The target is the bacterial large ribosomal subunit protein uL24.

Target sequence: MKIKKGDEVVVITGKNRGDRGRVLMVMPTTMRVLVEGVNLQKKAVRPSPKYPNGGIIEMEGPIHYSNVQLAERYDSSKRRAAGAGAAKPAAKAATKSKAKAKAKAESED

Starting nanobody, numbered sequentially along the chain: QVQLVEYGGGSVQAGGYLRLSCVASGSTFSILSLGWYRQAPGKERELVASITTSGRTNYADSVKGRFTISRDNAKNTVYLQMNSLKPEDTAVYYCAARDFDNPDEYYWGQGTQVTVSS

The predicted pose of the binder on its target:
Amino acid sequence: MKIKKGDEVVVITGKNRGDRGRVLMVMPTTMRVLVEGVNLQKKAVRPSPKYPNGGIIEMEGPIHYSNVQLAERYDSSKRRAAGAGAAKPAAKAATKSKAKAKAKAESED
Amino acid sequence: QVQLVEYGGGSVQAGGYLRLSCVASGSTFSILSLGWYRQAPGKERELVASITTSGRTNYADSVKGRFTISRDNAKNTVYLQMNSLKPEDTAVYYCAARDFDNPDEYYWGQGTQVTVSS
Repeated sequence: MKIKKGDEVVVITGKNRGDRGRVLMVMPTTMRVLVEGVNLQKKAVRPSPKYPNGGIIEMEGPIHYSNVQLAERYDSSKRRAAGAGAAKPAAKAATKSKAKAKAKAESED
Repeated sequence: QVQLVEYGGGSVQAGGYLRLSCVASGSTFSILSLGWYRQAPGKERELVASITTSGRTNYADSVKGRFTISRDNAKNTVYLQMNSLKPEDTAVYYCAARDFDNPDEYYWGQGTQVTVSS
């Protein structure tokens, strides 16, 4: 399983479990990724032309590859336990039981 | 490269409301993550609210339930609706943007003063 910049992922374990976002950056050497809006950490920046007064900004902290899963795979996975038995072609998983996912994606994440 | 201009600041009494807007240019708006930061005199700049390229929002605890961030990609504009304003909300409010393709770079507007009198 290979995670690339721009992929949407879900954090599947750890303190950020359940959060999702798009991959901003992949760090192959350390096997970590930055995920937009996830694992936000405060970063002090020194005064510079881009930050005239310096200050504290928020930026994503790294998350290990093993702690994330592609959102497409996560959403369609056996964790819903209805896939094989239902064998239906429609994208119904996003409907009723996932009404919370569509609406809750903005509230939970 | 990205340029941001804030509008809507001003003075209001406690309990009042204001709506800030920030118009972005110089980059494709849909790939910007956007936010509002504020800085009161003698304090560090702090995040107030942010909204990702996919529309997911985040709020500082001190403003949850009172402030709402939103974006209108058709108008290249991000908004901050500020309700139930308190004197401690007095600060310069800065629009911030971060390009998805260059996530280490923040772009800032000039700031707009919000003053809440008791």

All structures and changes in binding here come from computation, not from measurement.

## Variant 1

Mutating the binder's Thr53 to Ile and Arg56 to Ser is a predicted loss for binding. In CDR2, Thr53 hydrogen-bonds to the target's Arg22 and Glu36, and Arg56 to the backbone of target Gly37. Ile has no hydroxyl and Ser has little reach, so either could be responsible. The variant cannot be placed reliably, and the starting sequence remains the working design.

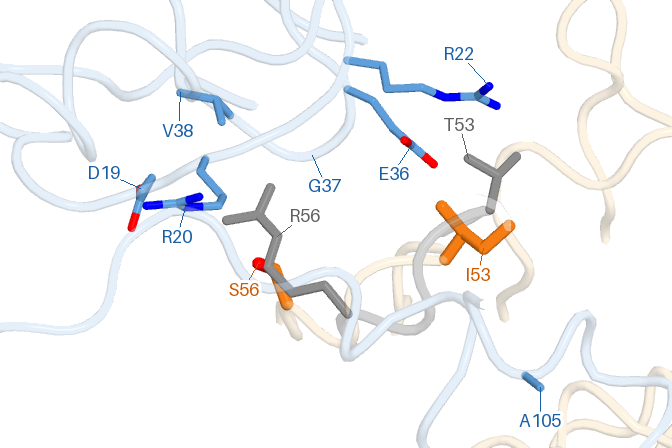
Thr53 to Ile and Arg56 to Ser near target Arg22, Glu36 and Gly37, with old side chains in gray, new ones in orange and target residues in blue. Each close-up shows one of several predicted models, with close polar atoms joined by dashes; the text follows the consensus of the predictions, so the two can differ.

## Variant 2

Taken alone, Ser33 to Asn is expected to bind much less tightly than the working design. This CDR1 serine only grazes the target's Glu36. The larger amide may crowd the site, but without a dependable model of the complex that is a guess.

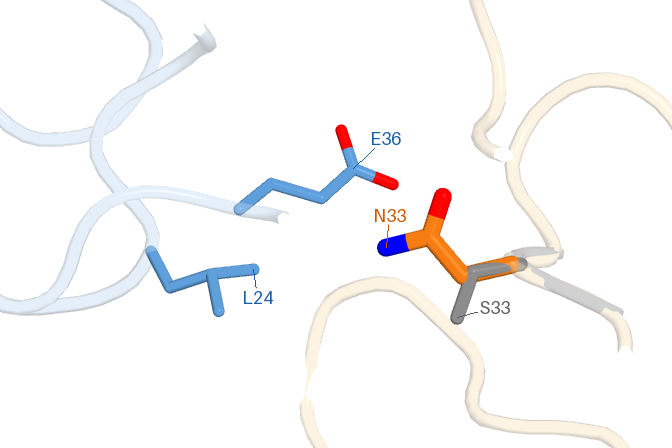
Ser33 to Asn, laid onto the earlier pose, with target Leu24 and Glu36.

## Variant 3

Carrying Asp101 to Ser and Tyr106 to Ile in CDR3, the binder is predicted to bind worse. Asp101 bonds through its backbone to the target's Lys5, while Tyr106 rests against target Tyr51 and Ile57 and hydrogen-bonds to the Glu58 backbone. The new pose is uncertain, and the mutations' effects cannot be separated.

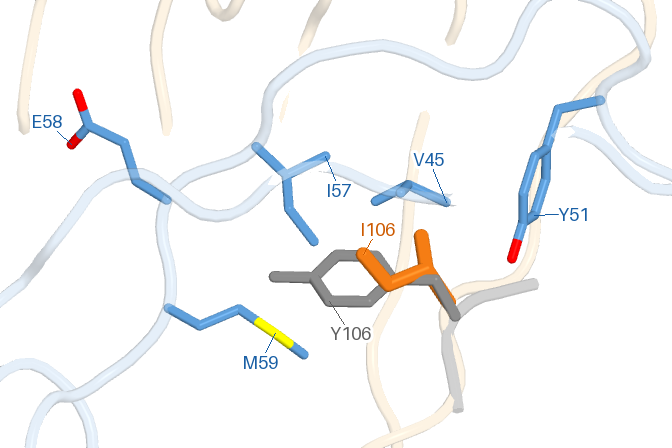
Tyr106 to Ile with target Tyr51, Ile57, Glu58 and Met59.

## Variant 4

Ser54 to Arg with Asn58 to His, both in CDR2, is a computed gain for binding. Ser54 has no lasting contact, whereas Arg54 forms a salt bridge with the target's Glu8 and lies against target Arg22 despite their shared charge. His58 keeps the asparagine's contact with target Leu40 and adds a hydrogen bond to target Glu58.

Elsewhere, the binder's Asp104 gains a backbone bond to target Lys50, Glu105 loses its salt bridge to that lysine, and Tyr106 loses its hydrogen bond. Reaching the target's glutamates probably outweighs these losses, though neither mutation can take sole credit. Both enter the working design.

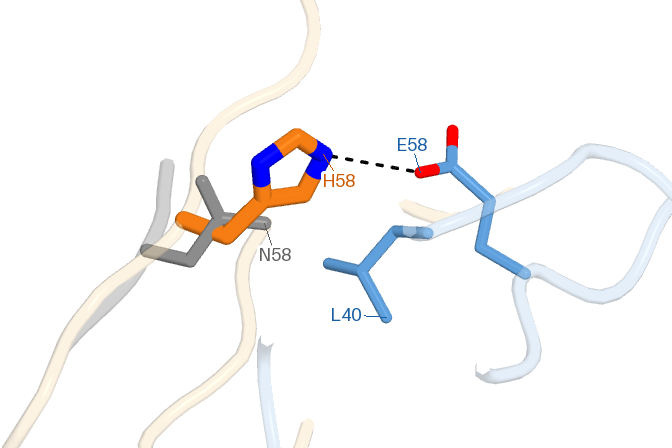
Asn58 to His with target Leu40 and Glu58.

## Variant 5

On its own, Thr53 to His is expected to bind far less tightly than the new working design. His53 still touches the target's Arg22, but the threonine's hydrogen bonds to target Arg22 and Glu36 are gone, and the binder's Arg54 comes away from Arg22. New contacts elsewhere do not compensate. A compact hydroxyl side chain seems to fit this charged pair better than a ring.

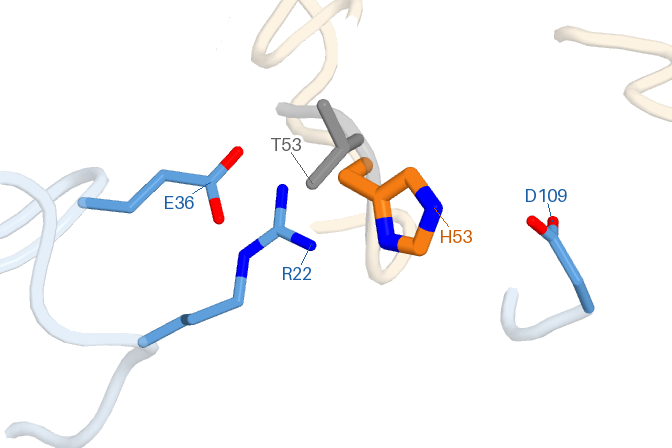
Thr53 to His with target Arg22 and Glu36.

## Variant 6

With Tyr106 to Glu, the binder has much worse predicted binding. In the working design the tyrosine lies against the target's Tyr51 and Met59, surfaces that plausibly suit an aromatic ring better than a carboxylate. No trustworthy pose emerges.

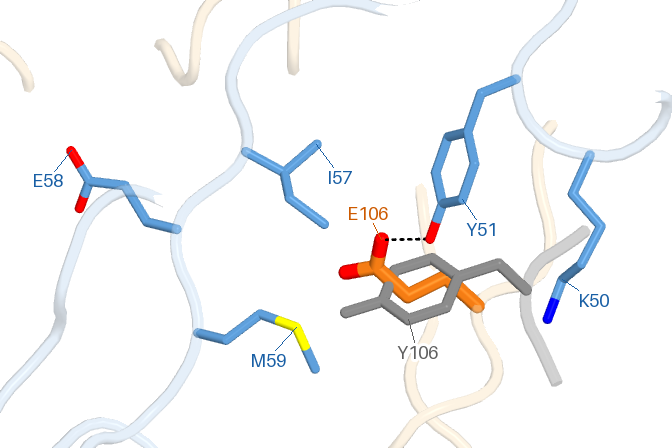
Tyr106 to Glu with target Tyr51, Ile57 and Met59.

## Variant 7

Thr57 to Phe in CDR2 is a modelled loss for binding. Neither side chain makes a stable target contact. In CDR3, Asp101 and Asp104 lose backbone bonds to the target's Lys5 and Lys50, while Tyr106 leaves target Met59 and regains its hydrogen bond. The contacts do not explain how position 57 causes this.

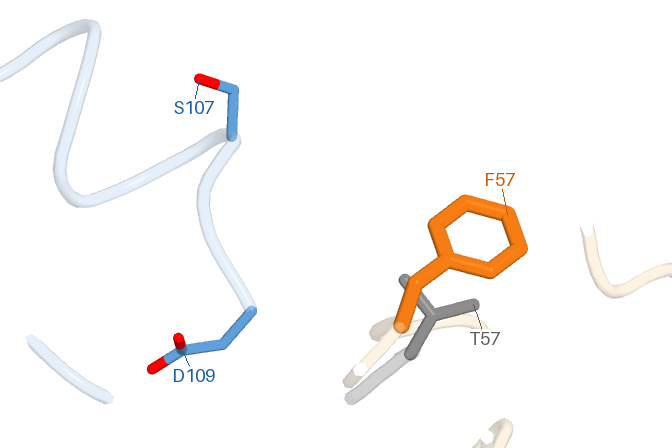
Thr57 to Phe with target Ser107 and Asp109.

## Variant 8

By itself, Phe100 to Leu is predicted to bind much less tightly. This CDR3 ring nestles among the target's Lys5, Gly6, Arg22, Val23, Leu24 and Glu36, and the residue's backbone bonds to Lys5. Leu retains only Leu24 and Glu36, and the binder's framework Arg45 loses its backbone pairing with target Ile56. Hydrophobicity alone appears insufficient here.

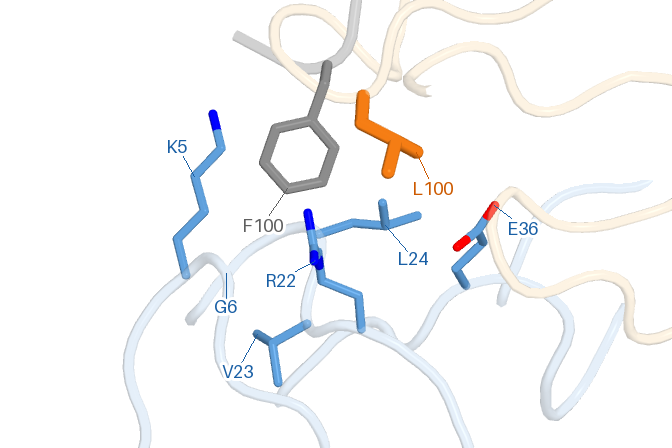
Phe100 to Leu with target Lys5, Gly6, Arg22, Val23, Leu24 and Glu36.

## Variant 9

Carrying Arg56 to Lys, the binder is predicted to bind better. By now Arg56 forms a salt bridge with the target's Asp19. Lys keeps it and adds hydrogen bonds to the backbone of target Arg20 and Gly37, although the binder's Asp104 loses its bond to target Lys50. The compact ammonium group may fit among these acceptors more easily than a flat guanidinium. Lys56 joins Arg54 and His58 in the working design.

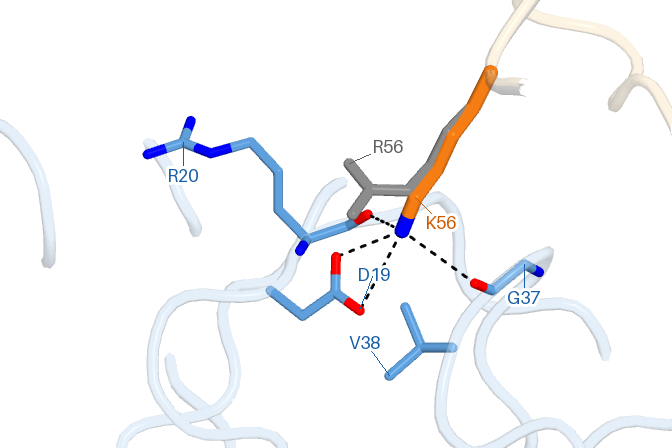
Arg56 to Lys, with the old binder laid onto the new pose, beside target Asp19, Arg20 and Gly37.

## Variant 10

Phe100 to Ile is a large predicted loss for binding. Ile touches only the target's Arg22 and Leu24 and gives up the backbone bond to target Lys5. The binder's Lys56 also loses its bond to target Arg20. A branched aliphatic side chain apparently cannot cover the surface that the ring does.

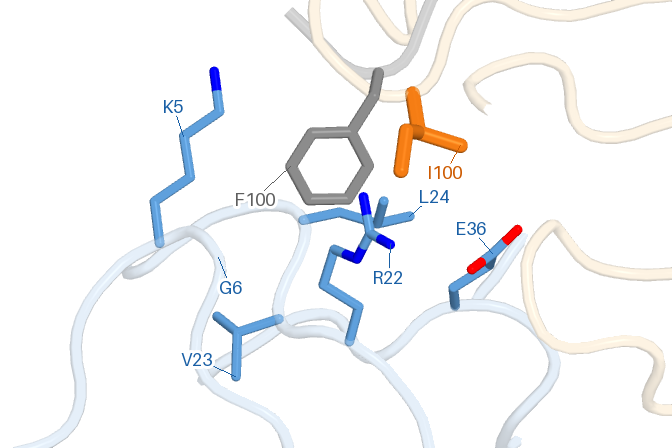
Phe100 to Ile with target Lys5, Arg22, Leu24 and Glu36.

## Variant 11

Taken alone in the Lys56 background, Phe100 to Leu is expected to bind far less tightly. Leu reaches the target's Arg22, Leu24 and Glu36 but misses Lys5, Gly6 and Val23. The binder's Thr53 loses its bond to target Arg22, suggesting that the ring also helps seat CDR2.

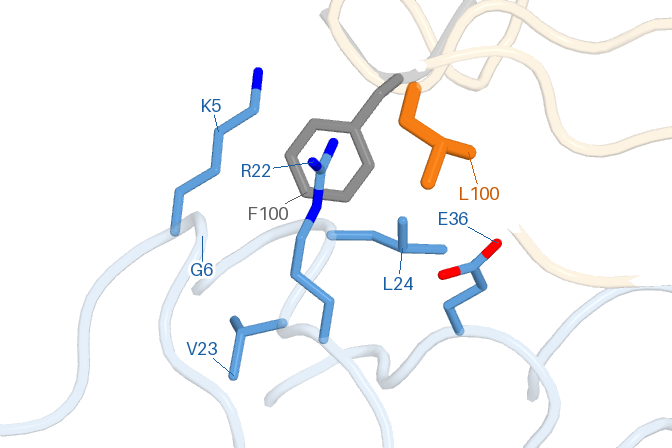
Phe100 to Leu with target Lys5, Gly6, Arg22, Val23, Leu24 and Glu36.

## Variant 12

With Arg54 to Pro and Tyr106 to Gly, the binder is computed to bind much worse. Pro cannot make the salt bridge to the target's Glu8, and Gly has no side chain to set against target Tyr51. Both could also alter their loops' shapes. The pose is too uncertain to show which matters more.

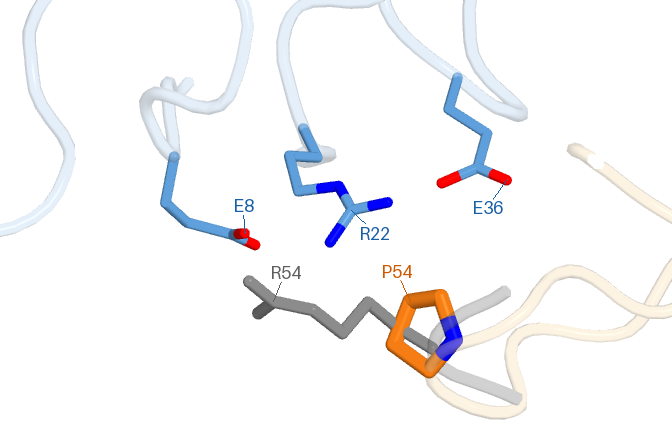
Arg54 to Pro, laid onto the earlier pose, with target Glu8, Arg22 and Glu36.

## Variant 13

Arg98 to His with Glu105 to Gly, both in CDR3, is a large modelled loss for binding. Arg98 forms a salt bridge with the target's Glu60, which a shorter, mostly neutral His would struggle to replace. Glu105 only brushes target Lys50, but Gly could loosen the loop. The variant has no reliable placement, and either mutation may contribute.

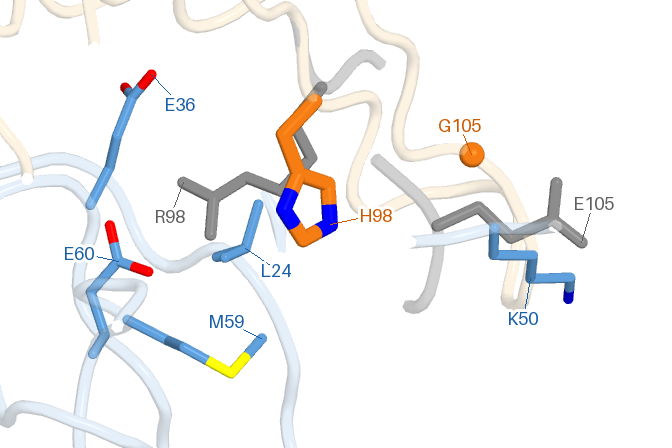
Arg98 to His and Glu105 to Gly, laid onto the earlier pose, with target Lys50 and Glu60.

## Variant 14

Together, Ser33 to Gly and Pro103 to Gly are expected to bind much less tightly than the working design. Position 33 still skims the target's Glu36, but Gly103 loses the proline's contact with target Leu24. The binder's Thr53 and Lys56 lose bonds to target Arg22 and Arg20. Lost packing and more flexible loops are plausible causes, though neither mutation is tested alone.

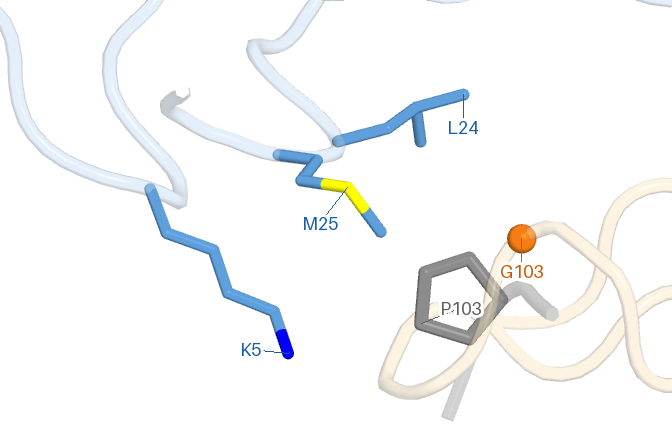
Pro103 to Gly with target Lys5, Leu24 and Met25.

## Variant 15

Carrying Tyr106 to Glu in the Lys56 background, the binder is predicted to bind worse. Glu gives up the ring's contact with the target's Tyr51 and only grazes target Ile57 and Met59. The binder's Arg45 also leaves target Asn53. A negative charge seems poorly matched to this largely nonpolar patch.

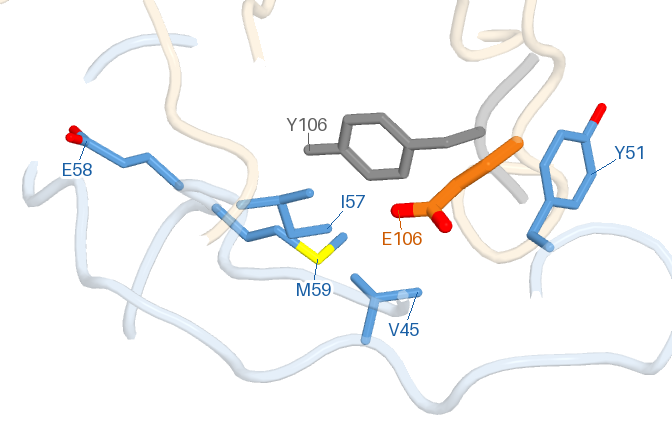
Tyr106 to Glu with target Tyr51, Ile57 and Met59.

## Variant 16

Thr52 to His with Thr53 to Lys is a large computed loss for binding. Both CDR2 threonines sit against the target's Glu36, and Thr53 also bonds to it and to target Arg22. Bulkier residues may not fit, and Lys would bring a positive charge near Arg22. With no credible pose, these remain inferences.

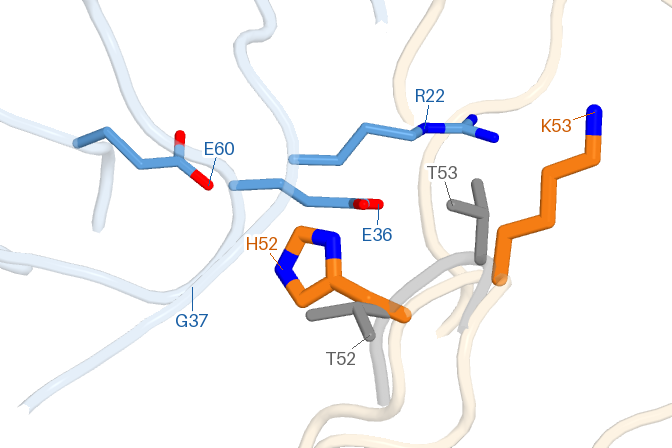
Thr52 to His and Thr53 to Lys, laid onto the earlier pose, with target Arg22 and Glu36.

## Variant 17

In combination, Phe100 to Leu and Tyr106 to Arg are predicted to bind far less tightly. Arg106 keeps contact with the target's Tyr51, but Leu100 holds only target Leu24 and Glu36. The binder's Thr53 loses target Arg22, and Lys56 loses target Asp19 and Arg20. Leu100 alone already gives a large drop, so the effect of Arg106 is unclear.

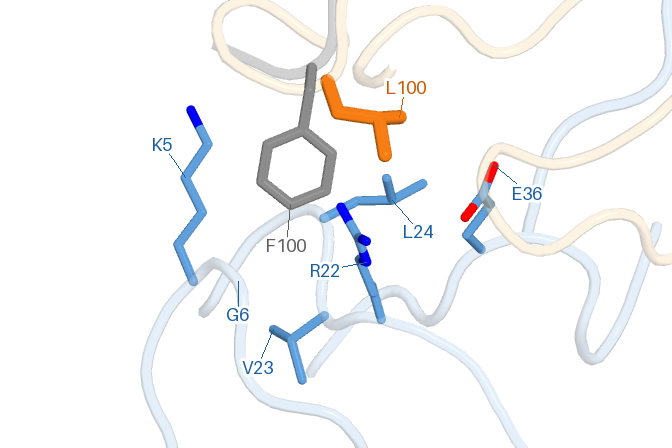
Phe100 to Leu with target Arg22, Leu24 and Glu36.

## Variant 18

With Phe100 to Ser, the binder is modelled as binding much worse. Ser trades all the ring's packing for a hydrogen bond to the target's Arg22. The binder's Ser33 gains a bond to target Glu36, but Thr53 and Lys56 lose theirs to target Arg22 and Arg20. New polar contacts appear to be a poor exchange for the covered surface.

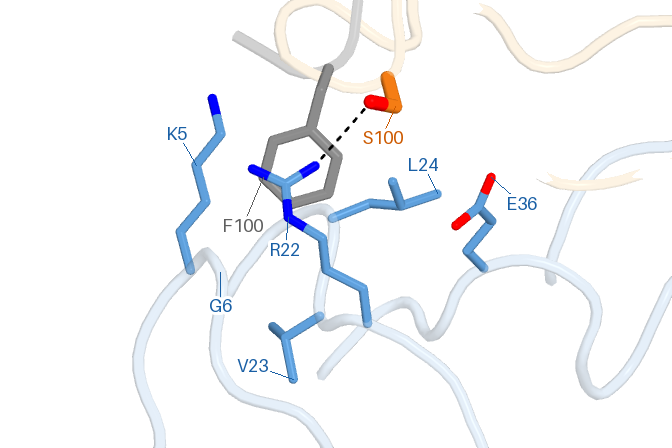
Phe100 to Ser with target Lys5, Arg22, Leu24 and Glu36.

## Variant 19

Tyr106 to Val is a predicted loss for binding. Val still meets the target's Tyr51, presumably over less area than the ring, and the binder's distant Lys56 loses its salt bridge to target Asp19. The contacts only partly explain the result.

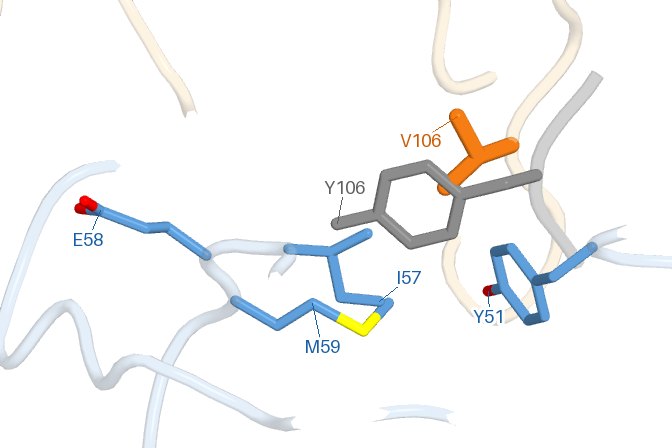
Tyr106 to Val with target Tyr51, Ile57 and Met59.

## The resulting design

The best design overall is variant 9, carrying Ser54 to Arg, Arg56 to Lys and Asn58 to His. It is predicted to bind far better than the start, with moderate confidence in the modelled interface.

Final sequence: QVQLVEYGGGSVQAGGYLRLSCVASGSTFSILSLGWYRQAPGKERELVASITTRGKTHYADSVKGRFTISRDNAKNTVYLQMNSLKPEDTAVYYCAARDFDNPDEYYWGQGTQVTVSS

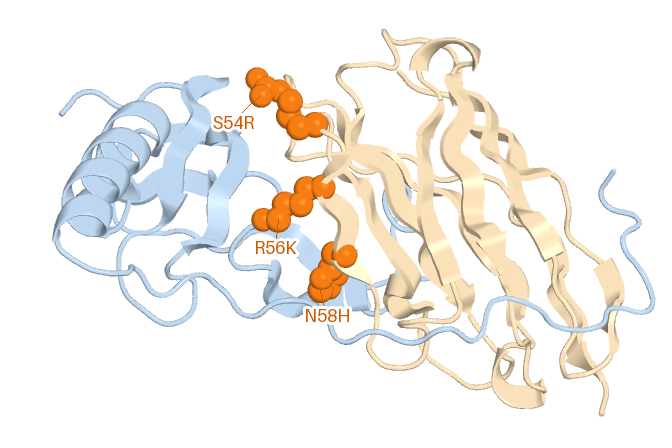
The whole final complex, with the target in pale blue, the binder in pale orange and the side chains that differ from the start as orange spheres.

## What the target wants

The predictions favor an aromatic ring at binder position 100, spanning the target's surface from Lys5 and Gly6 to Arg22, Leu24 and Glu36. They also favor Tyr106 against target Tyr51, and Thr53 bonding to target Arg22 and Glu36.

Around these anchors, the favored side chains pair with the target's acidic residues: Arg54 with Glu8, Lys56 with Asp19, His58 with Glu58 and Arg98 with Glu60. Only Lys56 is supported by a single mutation. The binder's framework Tyr37, Arg45 and Trp108 engage the target's stretch from Lys50 to Glu58, but are never varied.

The predictions argue against Leu, Ile or Ser at binder position 100, Glu or Val at 106, and bulkier residues at 33, 53 or 57. Every variant that introduces Gly or Pro into a loop also fares much worse, though always with a second mutation present.